Engineer: The target is an archaeal thioredoxin-like fold domain-containing protein, or possibly one domain of it: MRNKIKVFVKGCRTCEEVLEMLEIGKCSGCELIVLSEEEEIKKYNIKVFPTIIINDKIKIEGKPNFPLICSEELYRFLEKNYSIN

The starting binder is a nanobody of 124 residues: QVQLVESGGGLVQPGGSLRLSCAASGFTISNYRMAWFRQAPGKEREGVSWLRVKIGITTYVDSVKDRFTISRHNANNTVYLQMNMLKPEDTAIYYCAARDIALRRSYGDGFRYWGQGTQVTVSS

Where do they meet?

Analyst: Mainly along an acidic target helix bearing E16, E17, E20 and E23. Binder R33, R52 and R99 form salt bridges there, W50 lies against target E16, L19 and V34, and the framework meets the target from I33 to E37. Numbering is sequential along each chain, not by an antibody scheme. Every structure and effect on binding here is computed, not measured.

Engineer: Each trial modifies the best design so far, the parent sequence. Does R33->K + W50->F enhance binding?

Analyst: No, it greatly reduces predicted binding. Binder R33 bridges target E16 and E23, and W50 donates a hydrogen bond to E16. The variant cannot be placed reliably. Lysine offers fewer hydrogen-bonding directions than arginine, and phenylalanine lacks the ring NH, so either substitution could be responsible.

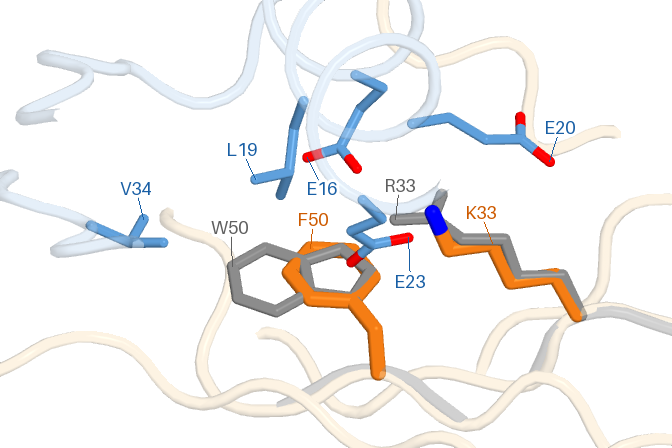
R33->K + W50->F is overlaid on the parent pose near target E16, E23 and V34, with old side chains gray, new ones orange and target residues blue. These views use one predicted model apiece and draw its polar contacts as dashes; a bond that most other predictions lack is treated as absent in the text.

Engineer: Does T59->N + F111->G hold on to the target more tightly?

Analyst: Seemingly not; its predicted grip loosens sharply, leaving no dependable pose. In the parent sequence, T59 hydrogen-bonds to target E23 and F111 rests against target E16. Asparagine may misplace that bond, while glycine removes a ring and may make CDR3 too flexible.

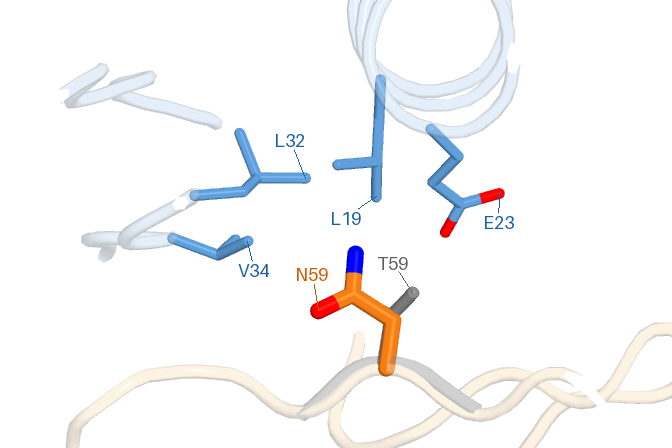
T59->N is superimposed on the parent pose beside target L19, E23, L32 and V34.

Engineer: Does R52->Y + A102->S give the target a stronger partner?

Analyst: No, a much weaker one is predicted, with no settled binding position. Binder R52 pairs with target E20 and leans on I24, whereas binder A102 makes no lasting contact. I suspect the bulky, neutral tyrosine, though serine could affect its own loop.

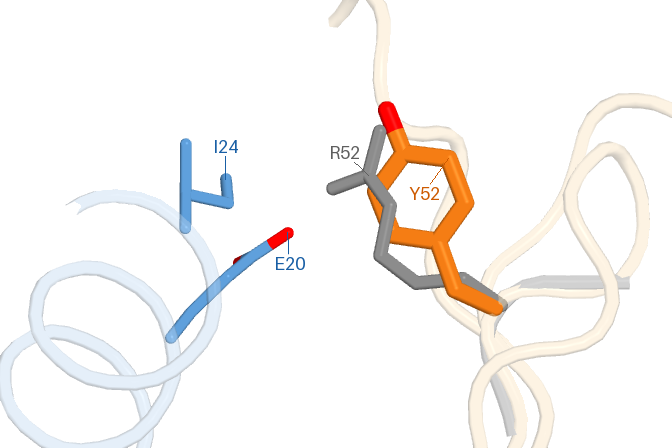
R52->Y is laid over the parent pose with target E20 and I24.

Engineer: Does R52->Y + D109->E make this a weaker binder?

Analyst: Yes, far weaker in the prediction, and its placement is uncertain. Tyrosine again removes the charge facing target E20. Binder D109 sits near target E17, so glutamate preserves a potential repulsion and gives it a longer reach.

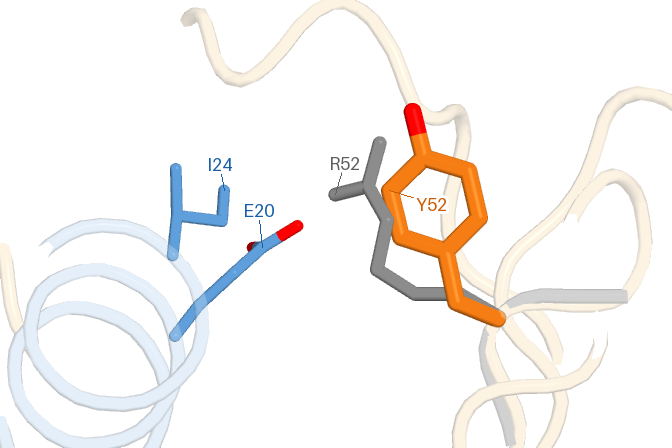
Target E20 and I24 are drawn with R52->Y, overlaid on the parent pose.

Engineer: Relative to the parent sequence, is R33->N + G108->Y tighter or looser?

Analyst: Looser, as modelled, and the pose changes. Binder N33 offers a hydrogen bond to target E23 in place of arginine's salt bridges to E16 and E23. Binder G108 grazes target E17 and E20, but Y108 brushes P67 and I69 instead. Lost charge or added bulk could explain the move.

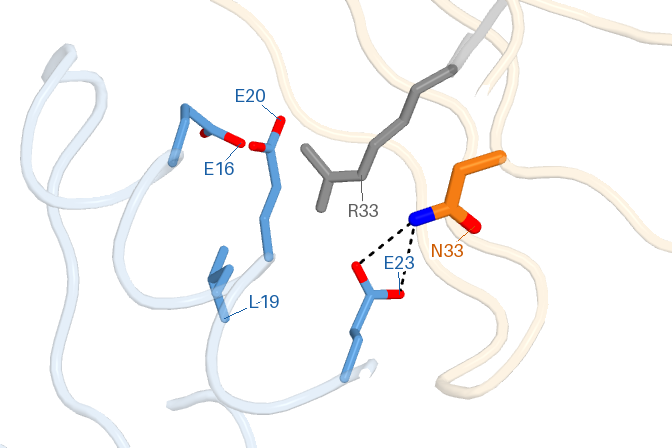
R33->N appears with target E16, L19, E20 and E23.

Engineer: Does R52->Y + V53->S enhance binding?

Analyst: No, computed binding drops steeply, and no trustworthy pose emerges. Binder V53 has no regular target contact, unlike R52 at target E20 and I24. R52->Y has now fared badly with three different companions, which implicates it without isolating it.

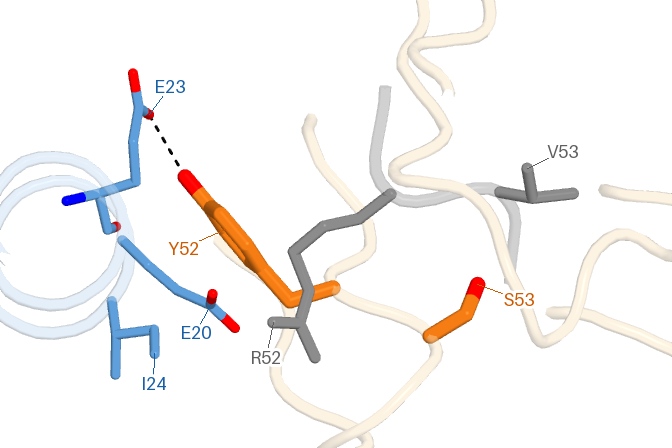
R52->Y + V53->S is shown with target E20, E23 and I24.

Engineer: Does D109->L + G110->R hold on more tightly?

Analyst: Seemingly not; its modelled grip is far looser. Removing the binder's acid near target E17 looks helpful, but binder G110 lies just within reach of target R13, where arginine could introduce crowding and a new repulsion. Without a reliable pose, that remains an inference.

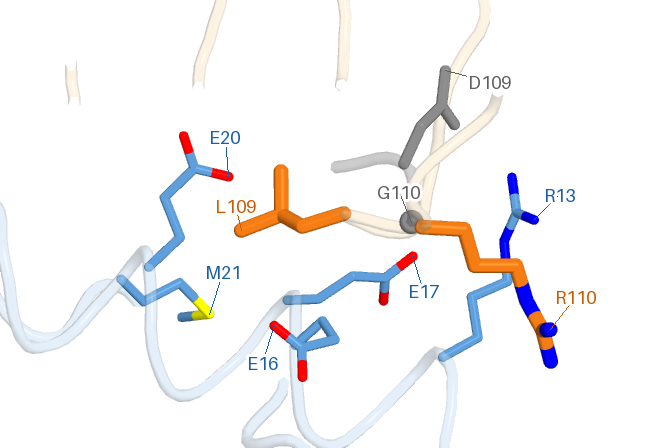
D109->L + G110->R is placed on the parent pose near target R13, E16 and E17.

Engineer: Does R105->Y + F111->D give the target a stronger partner?

Analyst: Yes, a stronger predicted partner, and it becomes the parent sequence. Binder R105 has no stable contact, whereas Y105 settles against target I24. Binder D111 gives up phenylalanine's contact with target E16, and R52 loses its salt bridge to E20. The new nonpolar contact may outweigh those losses, but neither substitution can be credited alone.

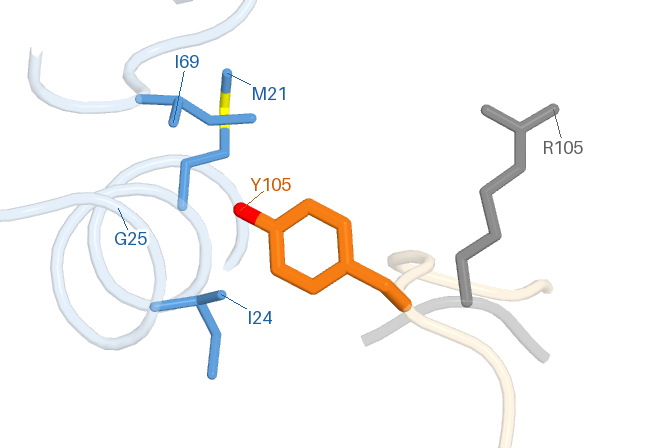
R105->Y is shown among target M21, I24, G25 and I69.

Engineer: Does Y107->K + R112->K weaken this new parent sequence?

Analyst: Yes, it is predicted to bind much more weakly, with no clear docking position. Binder Y107 covers target E17, E20 and M21, while R112 only skims E16 and E20. Lysine suits the surrounding charge but probably cannot replace the ring's broad surface in this loop arrangement.

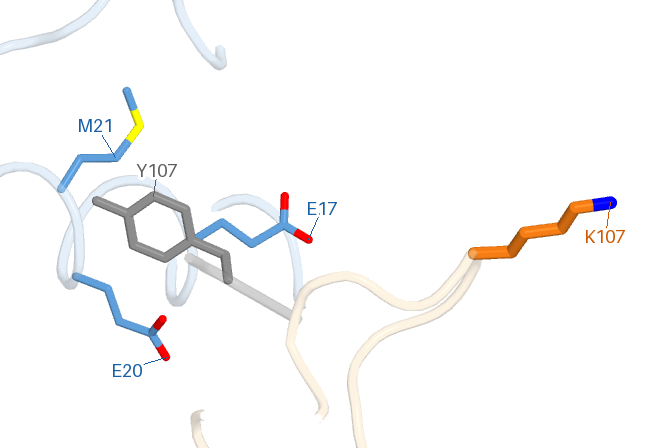
Y107->K is overlaid on the parent pose beside target E17, E20 and M21.

Engineer: Is R33->D + R52->E tighter or looser?

Analyst: Far looser by prediction, with no credible pose. In this parent sequence, R33 pairs with target E16, E20 and E23, and R52 touches I24. Two acids facing that cluster of glutamates would be expected to repel it.

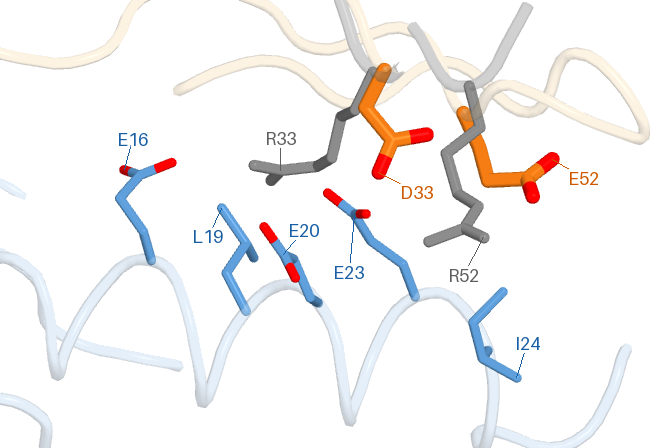
R33->D + R52->E is superimposed on the parent pose near target E16, E20, E23 and I24.

Engineer: Does I55->E + R112->Y enhance binding?

Analyst: Yes, it enhances predicted binding, and both substitutions carry forward. Binder Y112 lies against target E16 and hydrogen-bonds to it, replacing arginine's glancing contacts. Binder I55 only brushes target I24, and E55 makes no persistent contact. The tyrosine is the likelier contributor, perhaps because a well-placed donor offers more than a loosely placed charge.

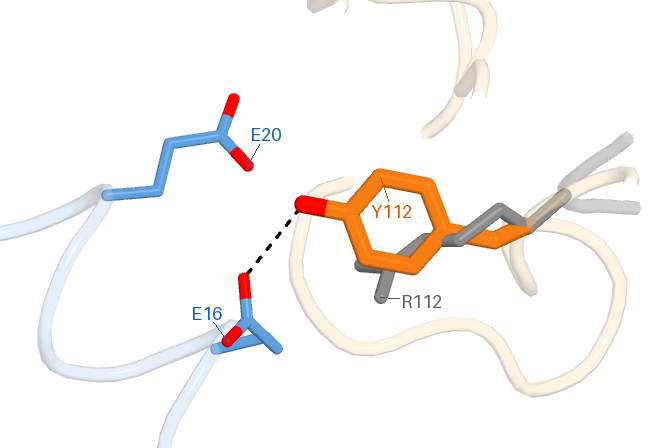
R112->Y appears beside target E16 and E20.

Engineer: Does I57->M + Y107->D hold on more tightly?

Analyst: Seemingly yes, by prediction, so this becomes the parent sequence. Flexible M57 fits against target E23, which I57 hardly reaches. Binder Y107 by now only grazes target E17, and D107 has no steady partner. Meanwhile binder Y105 gains contact with target E16 and E17, including a hydrogen bond to the E16 backbone. Removing one ring may let the other settle, though methionine could also contribute.

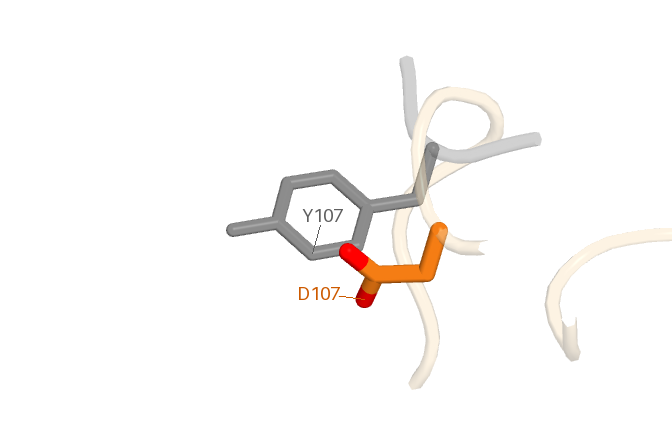
Y107->D is shown with no target residue near enough to draw.

Engineer: Does I101->T + S106->T give the target a stronger partner?

Analyst: No, a roughly equivalent one is predicted, so the parent sequence stays. Binder position 101 skims target E20 with either side chain, and T106 gains only a faint touch on target R13. Binder Y105 loses its hydrogen bond to the target E16 backbone, suggesting that this bond alone is not decisive.

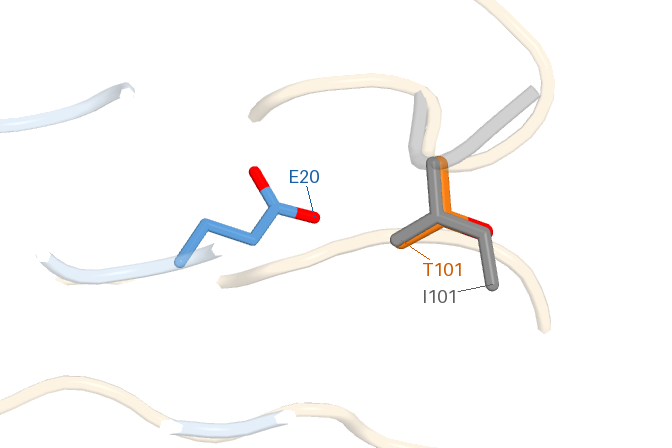
I101->T is drawn next to target E20.

Engineer: Does D111->H + Y112->T make it a weaker binder?

Analyst: Yes, much weaker as computed. In the current parent sequence, D111 has a salt bridge to target R13 and Y112 engages E16. Neither replacement keeps a stable contact, and binder Y105 also loses its hold on target E16 and E17. These CDR3 residues may support one another.

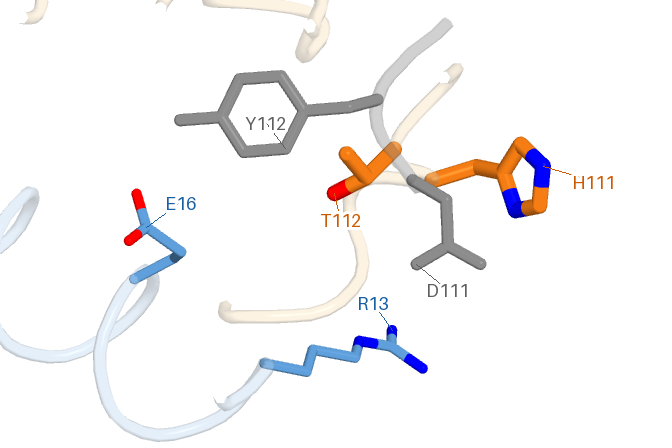
D111->H + Y112->T is shown with target R13 and E16.

Engineer: Is R52->G + Y105->F tighter or looser?

Analyst: Looser, according to the prediction. Glycine gives up binder R52's contacts with target E20 and I24. Binder F105 lies against target R13, E16 and E17, with a backbone hydrogen bond to R13, but loses tyrosine's bonds to E16 and E20. Binder R33 also loses its bridge to target E16, while M57 gains contact with K26. The new contacts apparently do not repay the polar losses.

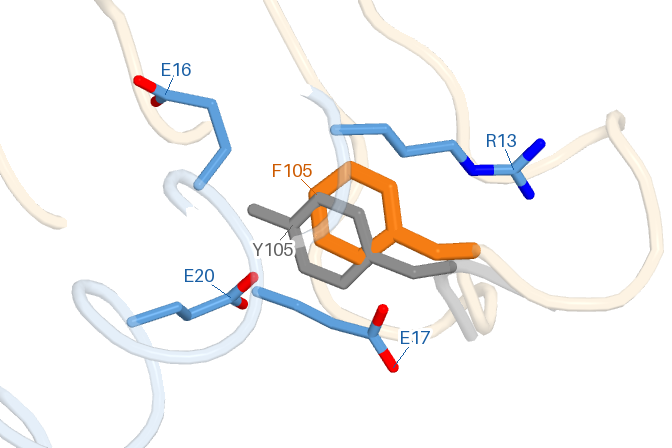
Y105->F appears among target R13, E16, E17 and E20.

Engineer: Does W50->M + M57->Q enhance binding?

Analyst: No, it severely reduces modelled binding and leaves the pose unresolved. Methionine cannot reproduce binder W50's hydrogen bond to target E16 or its flat surface over L19 and V34. Glutamine may also disturb binder position 57's fit against target E23. Both trials replacing W50 fare badly, although neither changes it alone.

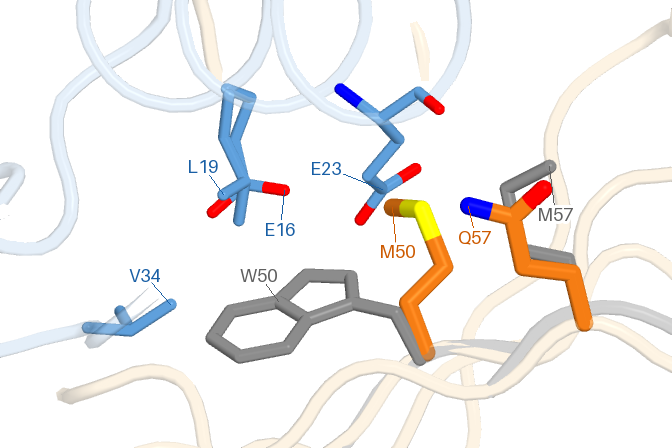
W50->M + M57->Q is laid over the parent pose with target E16, L19, E23 and V34.

Engineer: Does R52->M + D111->E hold on more tightly?

Analyst: Seemingly not; its predicted grip loosens. Binder M52 still touches target I24 but cannot form the salt bridge to E20. Binder E111 keeps the bridge to target R13, yet Y105 loses its contacts with E16 and E17. Either the missing charge or a loop shifted by the longer acid could explain this.

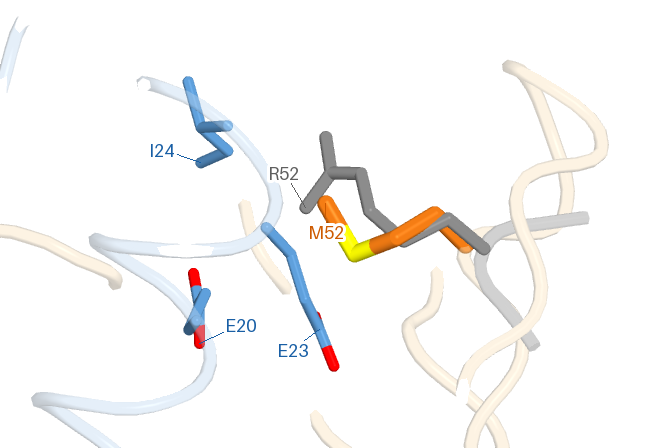
R52->M is shown beside target E20, E23 and I24.

Engineer: Which design comes out best overall?

Analyst: The one carrying I55->E + I57->M + R105->Y + Y107->D + F111->D + R112->Y. It is predicted to bind far better than the starting nanobody, and its interface is modelled with confidence. Its sequence is: QVQLVESGGGLVQPGGSLRLSCAASGFTISNYRMAWFRQAPGKEREGVSWLRVKEGMTTYVDSVKDRFTISRHNANNTVYLQMNMLKPEDTAIYYCAARDIALRYSDGDGDYYWGQGTQVTVSS

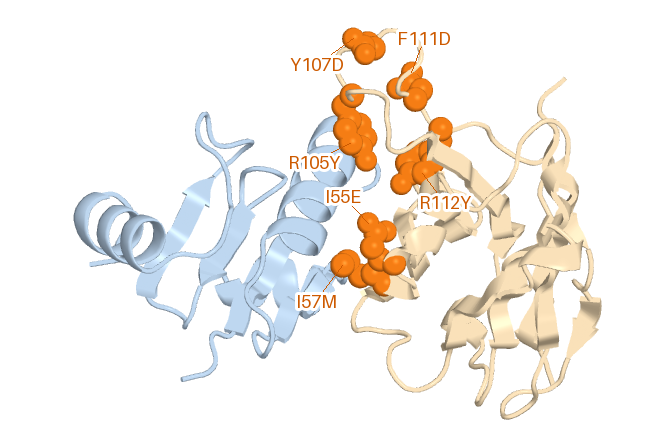
The final complex shows the target in pale blue and the binder in pale orange, with side chains that differ from the start as orange spheres.

Engineer: What does this target want from a binder?

Analyst: The predictions favor arginines facing the acidic helix: binder R33 at target E16 and E23, and R52 and R99 at E20. They also favor aromatic side chains that donate hydrogen bonds, with binder W50, Y105 and Y112 gathered around target E16. Binder M57 and T59 meet target E23, and the short acid D111 pairs with target R13. In the framework, F37 touches target E16, while E46 and V61 to S63 contact the stretch from I33 to E37. Those residues and R99 are never varied, so their case rests on contacts alone.

The predictions disfavor replacing binder R33, W50 or R52, putting acids at 33 and 52, or giving up the D111 and Y112 contacts together. They do not simply reward positive charge, since the best design sheds two arginines and gains three acids. Every trial pairs two substitutions, so individual roles are inferred, but the pattern favors charges that meet a specific partner and rings that both lie against the helix and hydrogen-bond to it.